Mutational analysis of a minibinder against an iron-sulfur cluster assembly accessory protein

The target was an iron-sulfur cluster assembly accessory protein from a Burkholderiaceae bacterium, possibly a single domain of it.

Target sequence: MLVPNLLPEFEAKPRVFVRKMGGEYLEIAGVKSFERNDHGSAGAEISFVIAEKQDDAVKRILQKESDGFIDVKIELSLGSLMVMKFSGQVEHYSGGAVSFALSSDITTDVVETPDTLH

Starting sequence of the 66-residue minibinder: MSELERIILELEEKAKEIAKKQPKLGKATLRRIETIKMIREEGEEERALEGAETLLQMASFFLKSQ

In silico complex, binder last:
């Protein structure tokens, strides 16, 4: 007999949303991992491994075609929902990866997790 | 020491660091680490490892971004 999983689900994956300023946030599909890399005076880069297939609207936001800023919202769960936001410019976008050169501080808001599931 | 055990130890250290900045969040992180340990004790080692790796990635990103 399989060991039943009677405990709350702990498999919370990061969710990442992007928009051009003034637009609506659209979710990037299939975020698998993410990393911040600090390059000293060259600034900071935030990179995501993502699904290769993306909605055309998302692709248009991520394609580097101008020097416009992109707003990024990251939803993380460390037992409570955290919403992290920054603005940046796309440094690289291809296939299964996108990276942003950070243009702002990252703001963080912690949202209390509702206990309605139990 | 297994990979999962090493990740759990690192997670516990990071949860302590998180608690210094956000006490309630640190406590919530510790509860999630305990869930990982329970899943491992139930014999689901691969599931526990995947959950621990994901949690470590999120905790590390949060701490680097403070």
């Amino acid at each position: 007999m399989l060991v039943p999983n009677l405990l709350p689900e702990f498999e919370a994956k990061p969710r990442v949303f992007v928009r051009k300023m003034g637009g609506e946030y659209l979710e990037i599909a299939g975020v698998k991992s993410f990393e911040r890399n600090d390059h000293g005076s060259a600034g900071a880069e935030i990179s995501f491994v993502i699904a290769e297939k993306q909605d055309d609207a998302v692709k248009r936001i991520l394609q580097k075609e101008s020097d416009g800023f992109i707003d990024v919202k990251i939803e993380l769960s460390l037992g409570s929902l955290m919403v992290m936001k920054f603005s940046g410019q796309v440094e690289h976008y291809s296939g299964g990866a996108v990276s942003f050169a950070l243009s702002s501080d990252i703001t963080t808001d912690v949202v209390e997790t509702p206990d309605t599931l139990h | 020491m297994s990979e999962l055990e090493r990740i759990i130890l690192e997670l516990e250290e990071k949860a302590k660091e998180i608690a210094k900045k956000q006490p309630k969040l640190g406590k919530a992180t510790l509860r999630r680490i305990e869930t990982i340990k329970m899943i491992r004790e139930e014999g689901e080692e691969e599931r526990a490892l995947e959950g621990a790796e994901t949690l470590l990635q999120m905790a590390s990103f949060f701490l680097k971004s403070q």

The site comprised several strands and neighboring loops. Initially, helix 3 of the binder lay across target strand residues F34, I46, I74, L76 and M84, while helix 2 met the target loops around F10 and L78. All structures and effects described here were obtained by computation, not by experiment. Each design was made from, and compared with, the best sequence up to that point, termed the parent sequence.

Design 1. The effect of A to V at position 59 with S to R at position 65 was predicted to be unfavorable for binding. In the parent, binder A59 grazed target L78, and binder S65 rested against target I106. Both replacements were bulkier and may have crowded the interface, but the variant could not be placed reliably, and neither mutation could be blamed alone. Both were discarded.

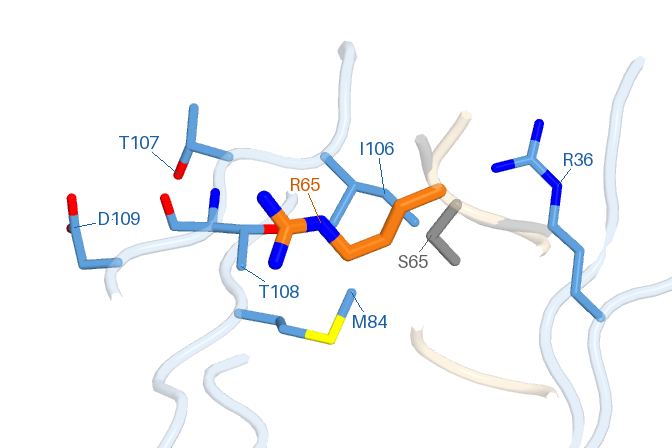
S to R at position 65, overlaid on the parent pose, with the old side chain gray, the new one orange, and target residues including R36, I106 and T108 blue. The close-ups each come from a single predicted structure, whose polar contacts are dashed; the text follows the consensus of the predictions, so the two can differ.

Design 2. With M to V at position 58 and S to Y at position 65, the binder was expected to bind less tightly, so the parent sequence stood. Binder M58 had contacted target F34, L76 and S77, and binder S65 target I106. No dependable pose emerged. Valine may have been too short or tyrosine too large, but their effects were not separated.

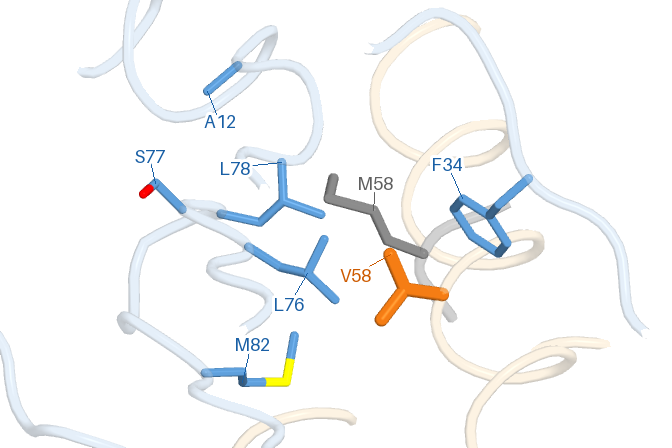
M to V at position 58, with target F34, L76, S77 and M82.

Design 3. Following M to F at position 58, predicted affinity increased, and the mutation was carried forward. Phenylalanine kept target F34 and L76 and exchanged target S77 for M82 and M84, suggesting that the ring filled this hydrophobic patch more completely. The pose also shifted: binder K24 traded its salt bridge with target E112 for a hydrogen bond to the backbone of target V110.

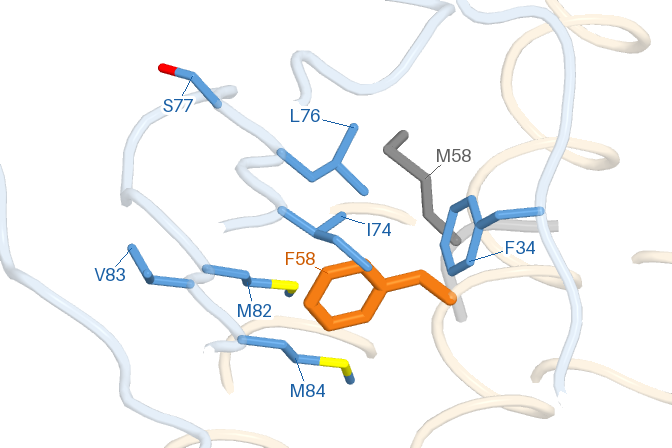
M to F at position 58, with target F34, L76, M82 and M84.

Design 4. As long as it carried F to R at position 61, the binder was predicted to fall far short of the parent sequence. Binder F61 had nestled among target F34, E35, R36, I46, M84 and I106. The variant gave no trustworthy pose, but a positive charge would plausibly be costly in a largely nonpolar pocket beside target R36. Phenylalanine was retained.

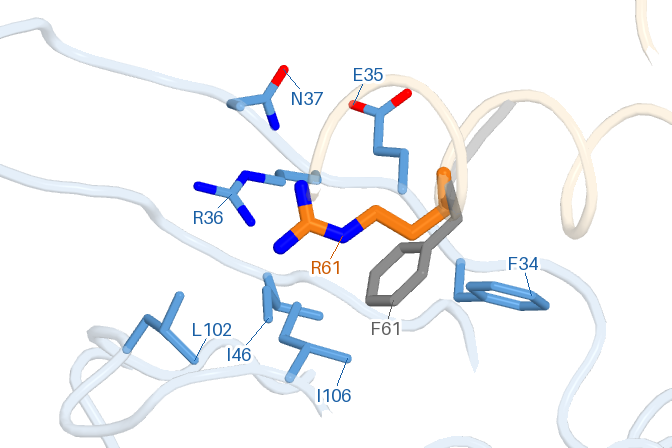
F to R at position 61, overlaid on the parent pose, with target F34, R36, I46 and I106.

Design 5. In the computational screen, F to Y at position 61 was predicted to weaken binding greatly, and it was rejected. Again the complex could not be modelled with confidence. Since tyrosine adds only a hydroxyl group, the pocket around target I46 and I106 probably lacked the room or the hydrogen-bonding partner to accept it.

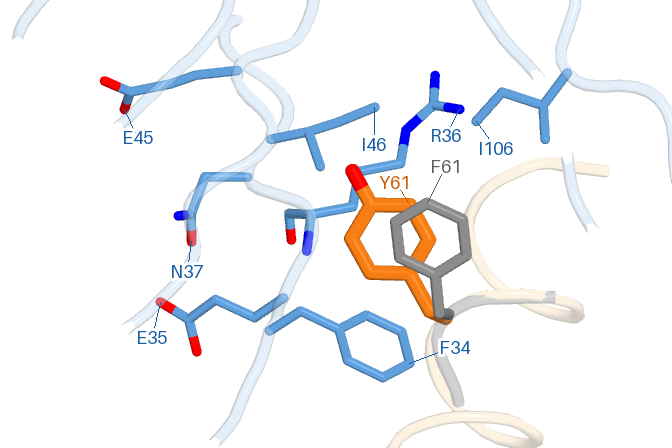
F to Y at position 61, overlaid on the parent pose, with target F34, R36, I46 and I106.

Design 6. For predicted binding, F to T at position 62 was harmful, and the parent sequence was kept. Binder F62 had lain against target T108, whereas threonine only brushed target M84. Binder K24 also lost its contacts with target V110. The small polar side chain presumably covered too little surface, and new contacts at target L7 and P8 did not compensate.

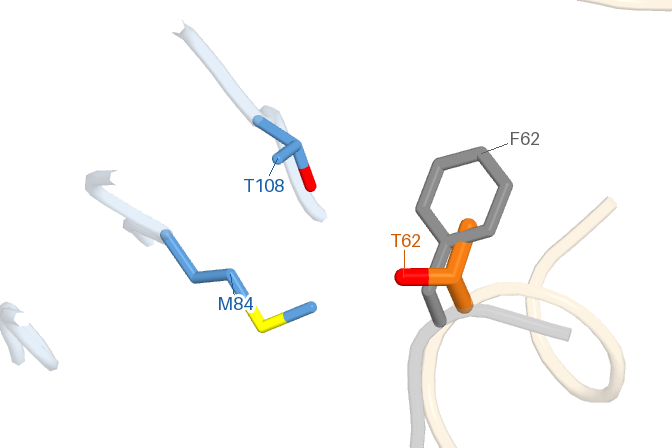
F to T at position 62, with target M84 and T108.

Design 7. The computed effect of R to M at position 32 was favorable for binding, and the mutation was adopted. Arginine had hydrogen-bonded to the backbone of target L76 and S80 while contacting target L76, L78 and M82. Methionine gave up those bonds and settled against target L78, S80 and M82. A flexible nonpolar chain may have suited this leucine- and methionine-lined surface better than a charged one.

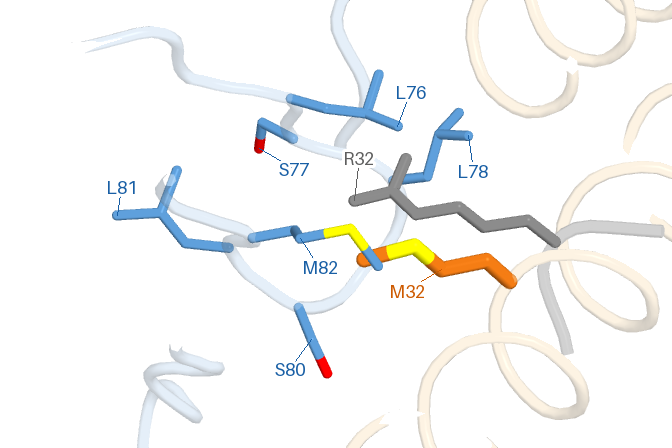
R to M at position 32, with target L76, L78, S80 and M82.

Design 8. With E to Q at position 50 and F to S at position 62, the binder was expected to bind less tightly, and neither was kept. Binder Q50 stayed on target A12 but lacked the glutamate's salt bridge to target K13. Binder S62 scarcely reached target M84 and T108. Removing the ring was a plausible cause, given design 6, although the lost salt bridge could have contributed.

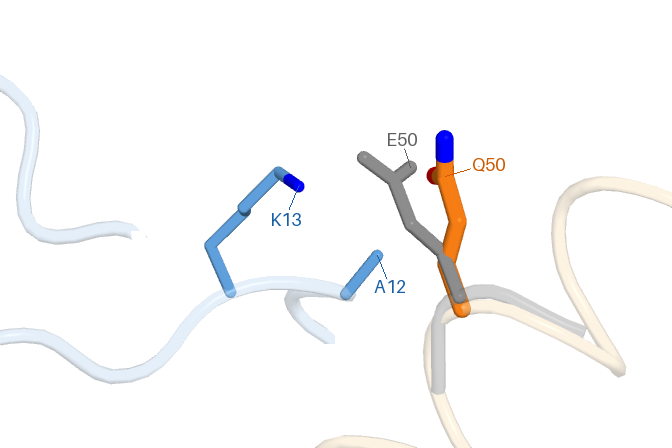
E to Q at position 50, with target A12 and K13.

Design 9. Following M to Q at position 32 and F to H at position 58, predicted affinity decreased sharply, and both were dropped. Binder M32 had covered target L78, S80 and M82, and binder F58 a broad patch including target F34, I74, L76 and M84. No reliable pose was found. Making both hydrophobic contacts more polar probably explained the decline, in unknown proportions.

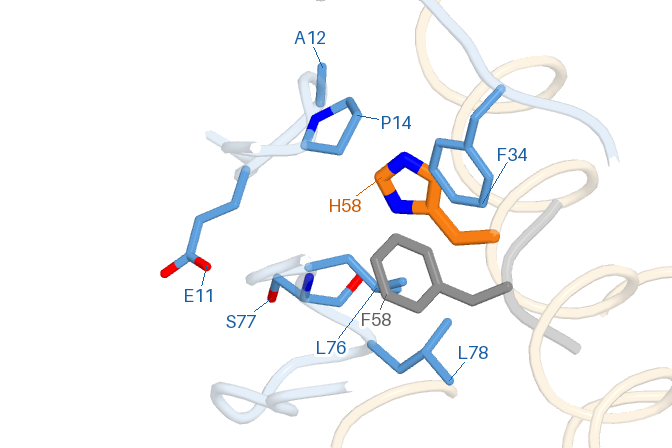
F to H at position 58, with target P14, F34, L76 and L78.

Design 10. As long as A to D at position 28 was included, the binder was expected to underperform the parent sequence, so alanine remained. Aspartate preserved the contact with target V110 but brought a negative charge close to target E112, making repulsion the likely penalty. Binder Q22 also lost a hydrogen bond to the backbone of target T108, and binder L25 its contact with target M82.

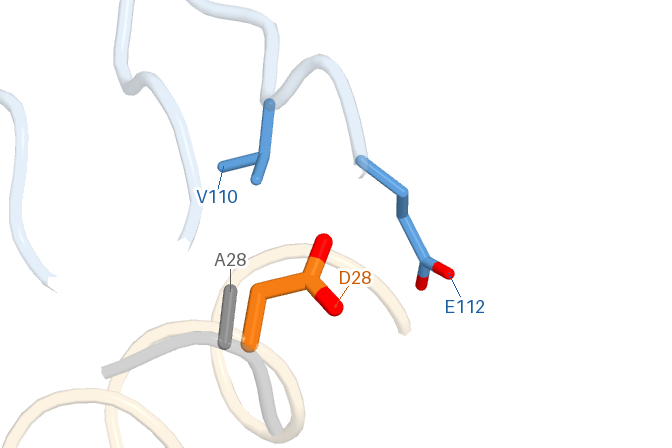
A to D at position 28, with target V110 and E112.

Design 11. In the screen, F to L at position 58 was predicted to weaken binding greatly and was not retained. Leucine still met target F34, L76, M82 and M84 but no longer reached target P14, I74 or E75. Hydrophobicity alone thus appeared insufficient here without the reach and breadth of the ring.

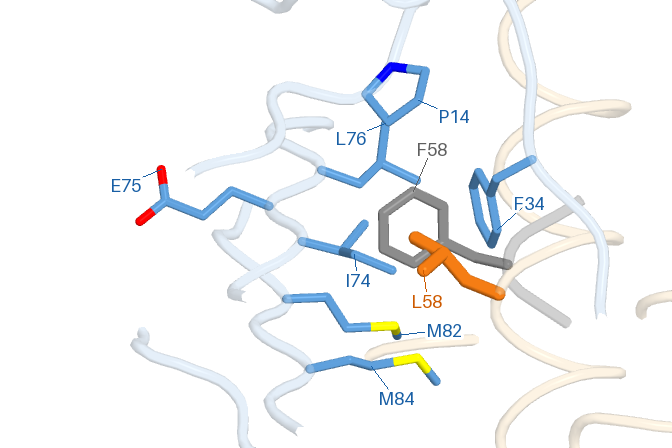
F to L at position 58, with target P14, F34, I74 and L76.

Design 12. For modelled binding, E to Y at position 50 with S to L at position 65 was very harmful, and the pair was rejected. Binder Y50 remained against target A12 and K13 without the salt bridge. Binder L65 touched target R36 and I106 but could not replace serine's hydrogen bond to that arginine. Either lost polar interaction, or the added bulk, might have been responsible.

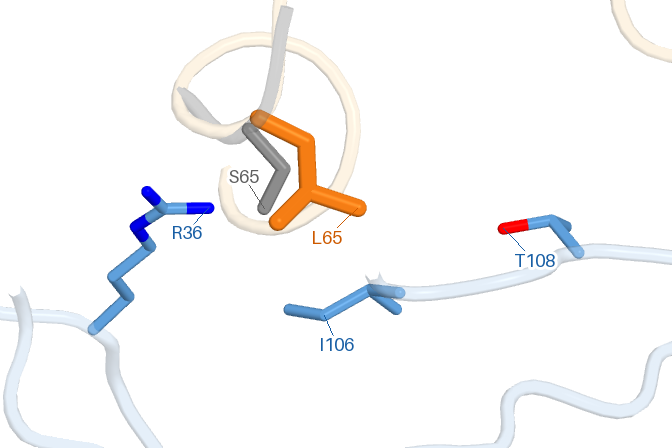
S to L at position 65, with target R36, I106 and T108.

Design 13. The effect of F to M at position 58, a reversion, was computed to be unfavorable for binding, and phenylalanine stayed. Methionine lost target P14 and E75 but, unlike leucine, still reached target I74. That longer reach may explain why the penalty was milder than in design 11.

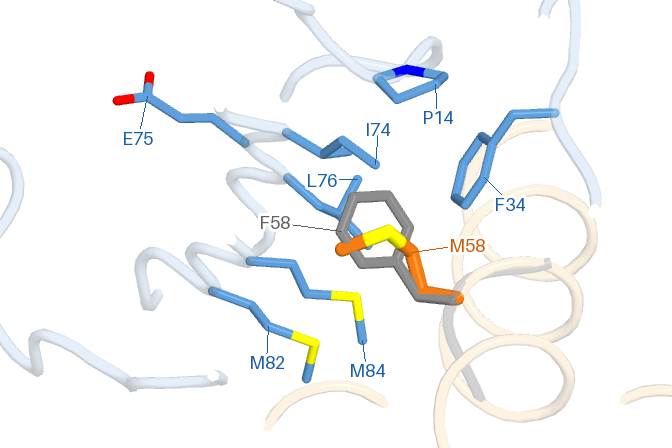
F to M at position 58, with target P14, F34, I74 and E75.

Design 14. With T to F at position 35, the binder was expected to bind more tightly, and this became the parent sequence. Threonine had touched target P8, whereas phenylalanine lay against target F10, L78 and G79. The ring apparently bridged nonpolar residues from two loops, outweighing the lost contact between binder E42 and target L7.

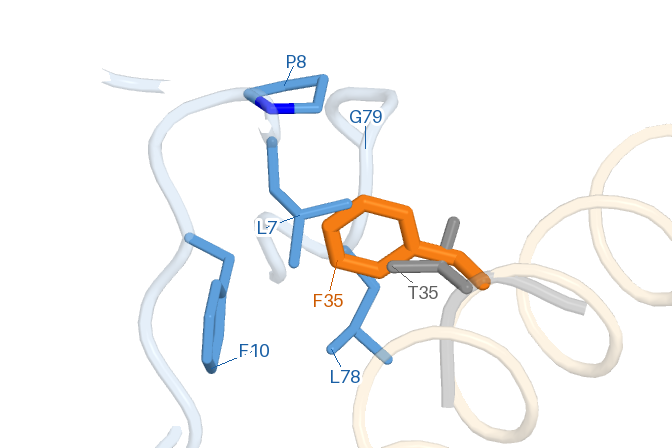
T to F at position 35, with target P8, F10, L78 and G79.

Design 15. Following E to Q at position 50 alone, predicted affinity was essentially maintained, and the parent sequence was left unchanged. In this parent, binder E50 contacted target A12 and made no salt bridge, while glutamine contacted target A12 and K13. The charge therefore seemed dispensable. This pointed toward position 62 as the cause in design 8, although the two parents differed.

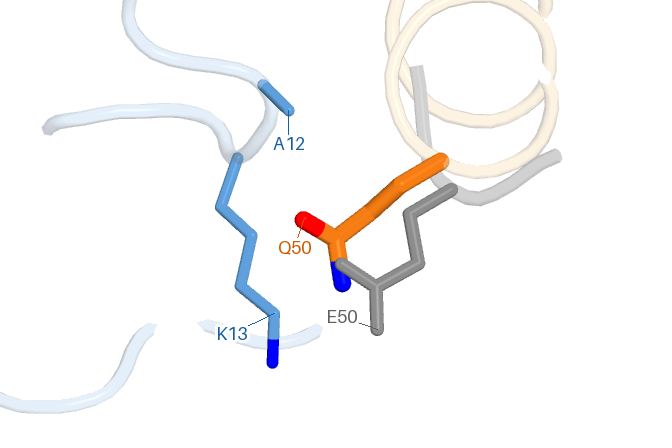
E to Q at position 50, with target A12 and K13.

Design 16. When M to K at position 38 and E to R at position 44 were included, the binder was predicted to outbind the parent sequence, and both were carried forward. Lysine contacted target L7, as methionine had. In the binder loop, E44 had made no stable contact, and R44 only skimmed target L7 and E9. Binder E42 and R47 gained hydrogen bonds to the backbone of target L7 and F10, respectively. Added positive charge may have suited target E9, but neither mutation could be credited separately.

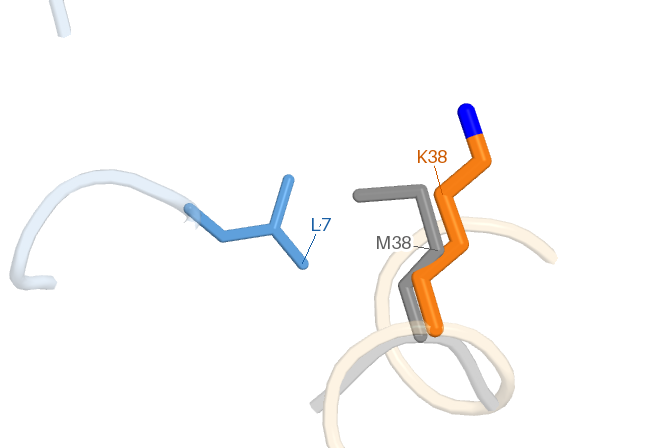
M to K at position 38, with target L7.

Design 17. In the screen, L to F at position 55 with F to M at position 58 was predicted to weaken binding greatly, and both were discarded. Binder F55 added target M82 to leucine's contacts with target L76 and L78, while binder L25 lost that methionine. Binder M58 again missed target P14 and E75. A ring at position 55 evidently did not substitute for one at 58, and it may have crowded its neighbors.

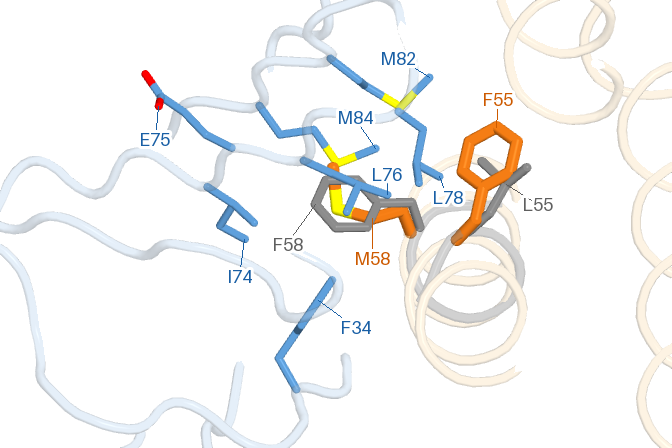
L to F at position 55 and F to M at position 58, with target F34, L76, L78 and M82.

Design 18. For predicted binding, G to A at position 51 with T to S at position 54 was beneficial, and both were adopted. Glycine had hardly met the target, whereas alanine fitted against target A12 and L78. Serine kept threonine's hydrogen bond to the backbone of target A12 and its contact with target P14, but shed target K13 and L76. Alanine may have filled a gap and steadied the helix, or serine may have eased crowding; the contributions were not resolved.

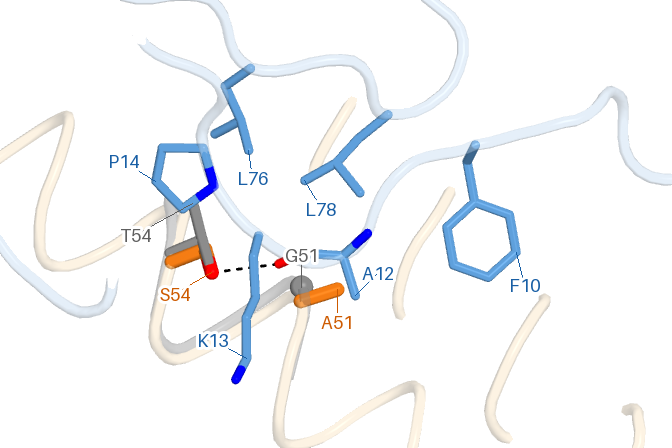
G to A at position 51 and T to S at position 54, with target A12, P14, L76 and L78.

Design 19. The computed effect of Q to N at position 57 was favorable for binding, and the mutation was kept. Asparagine preserved the packing against target F34 and the hydrogen bond to its backbone, but not the contact with target S33. Elsewhere, binder R31 gained a hydrogen bond to target S80, and binder A28 and M32 reached target M82 and L76, respectively. The local contacts did not explain the gain, although the shorter amide may have let the binder sit closer.

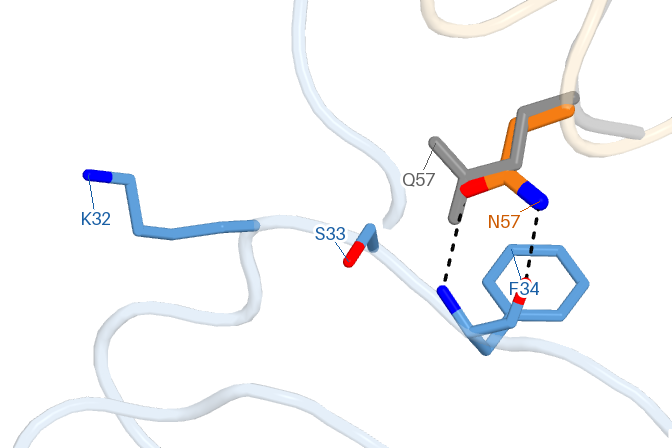
Q to N at position 57, with target K32, S33 and F34.

Design 19 was the best overall, with a confidently modelled interface and predicted binding far better than at the start. It differed from the starting binder by M32, F35, K38, R44, A51, S54, N57 and F58.

Final sequence: MSELERIILELEEKAKEIAKKQPKLGKATLRMIEFIKKIREEGREERALEAAESLLNFASFFLKSQ

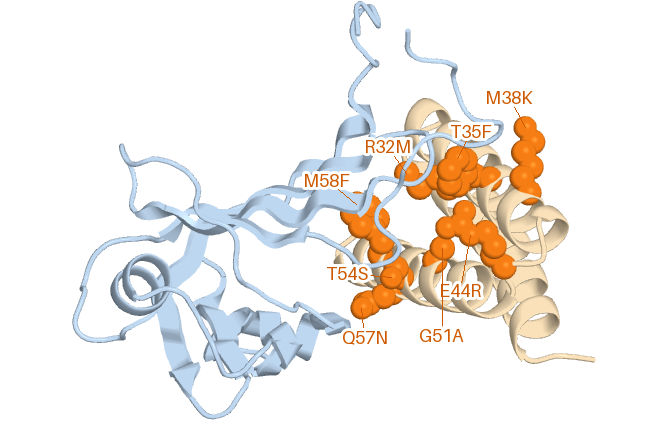
The final complex, with the target pale blue, the binder pale orange, and side chains differing from the start as orange spheres.

Taken together, the predictions favored a hydrophobic center on helix 3, with phenylalanine at binder positions 58, 61 and 62 covering the target surface around F34, M84 and T108. On helix 2, they favored methionine at 32 and phenylalanine at 35 against the target loop containing L78. Around this center, they preferred short polar side chains bonded to the target backbone, namely asparagine at 57 and serine at 54, the latter tested only with alanine at 51. Basic residues at 38 and 44 were likewise favored as a pair, while position 50 accepted glutamate or glutamine. The predictions argued against smaller side chains at 58 or 62, a hydroxyl or positive charge at 61, and an acid at 28 beside target E112. Larger residues at 65 appeared only in designs predicted to bind less well, but always with a second mutation, leaving serine the cautious choice there.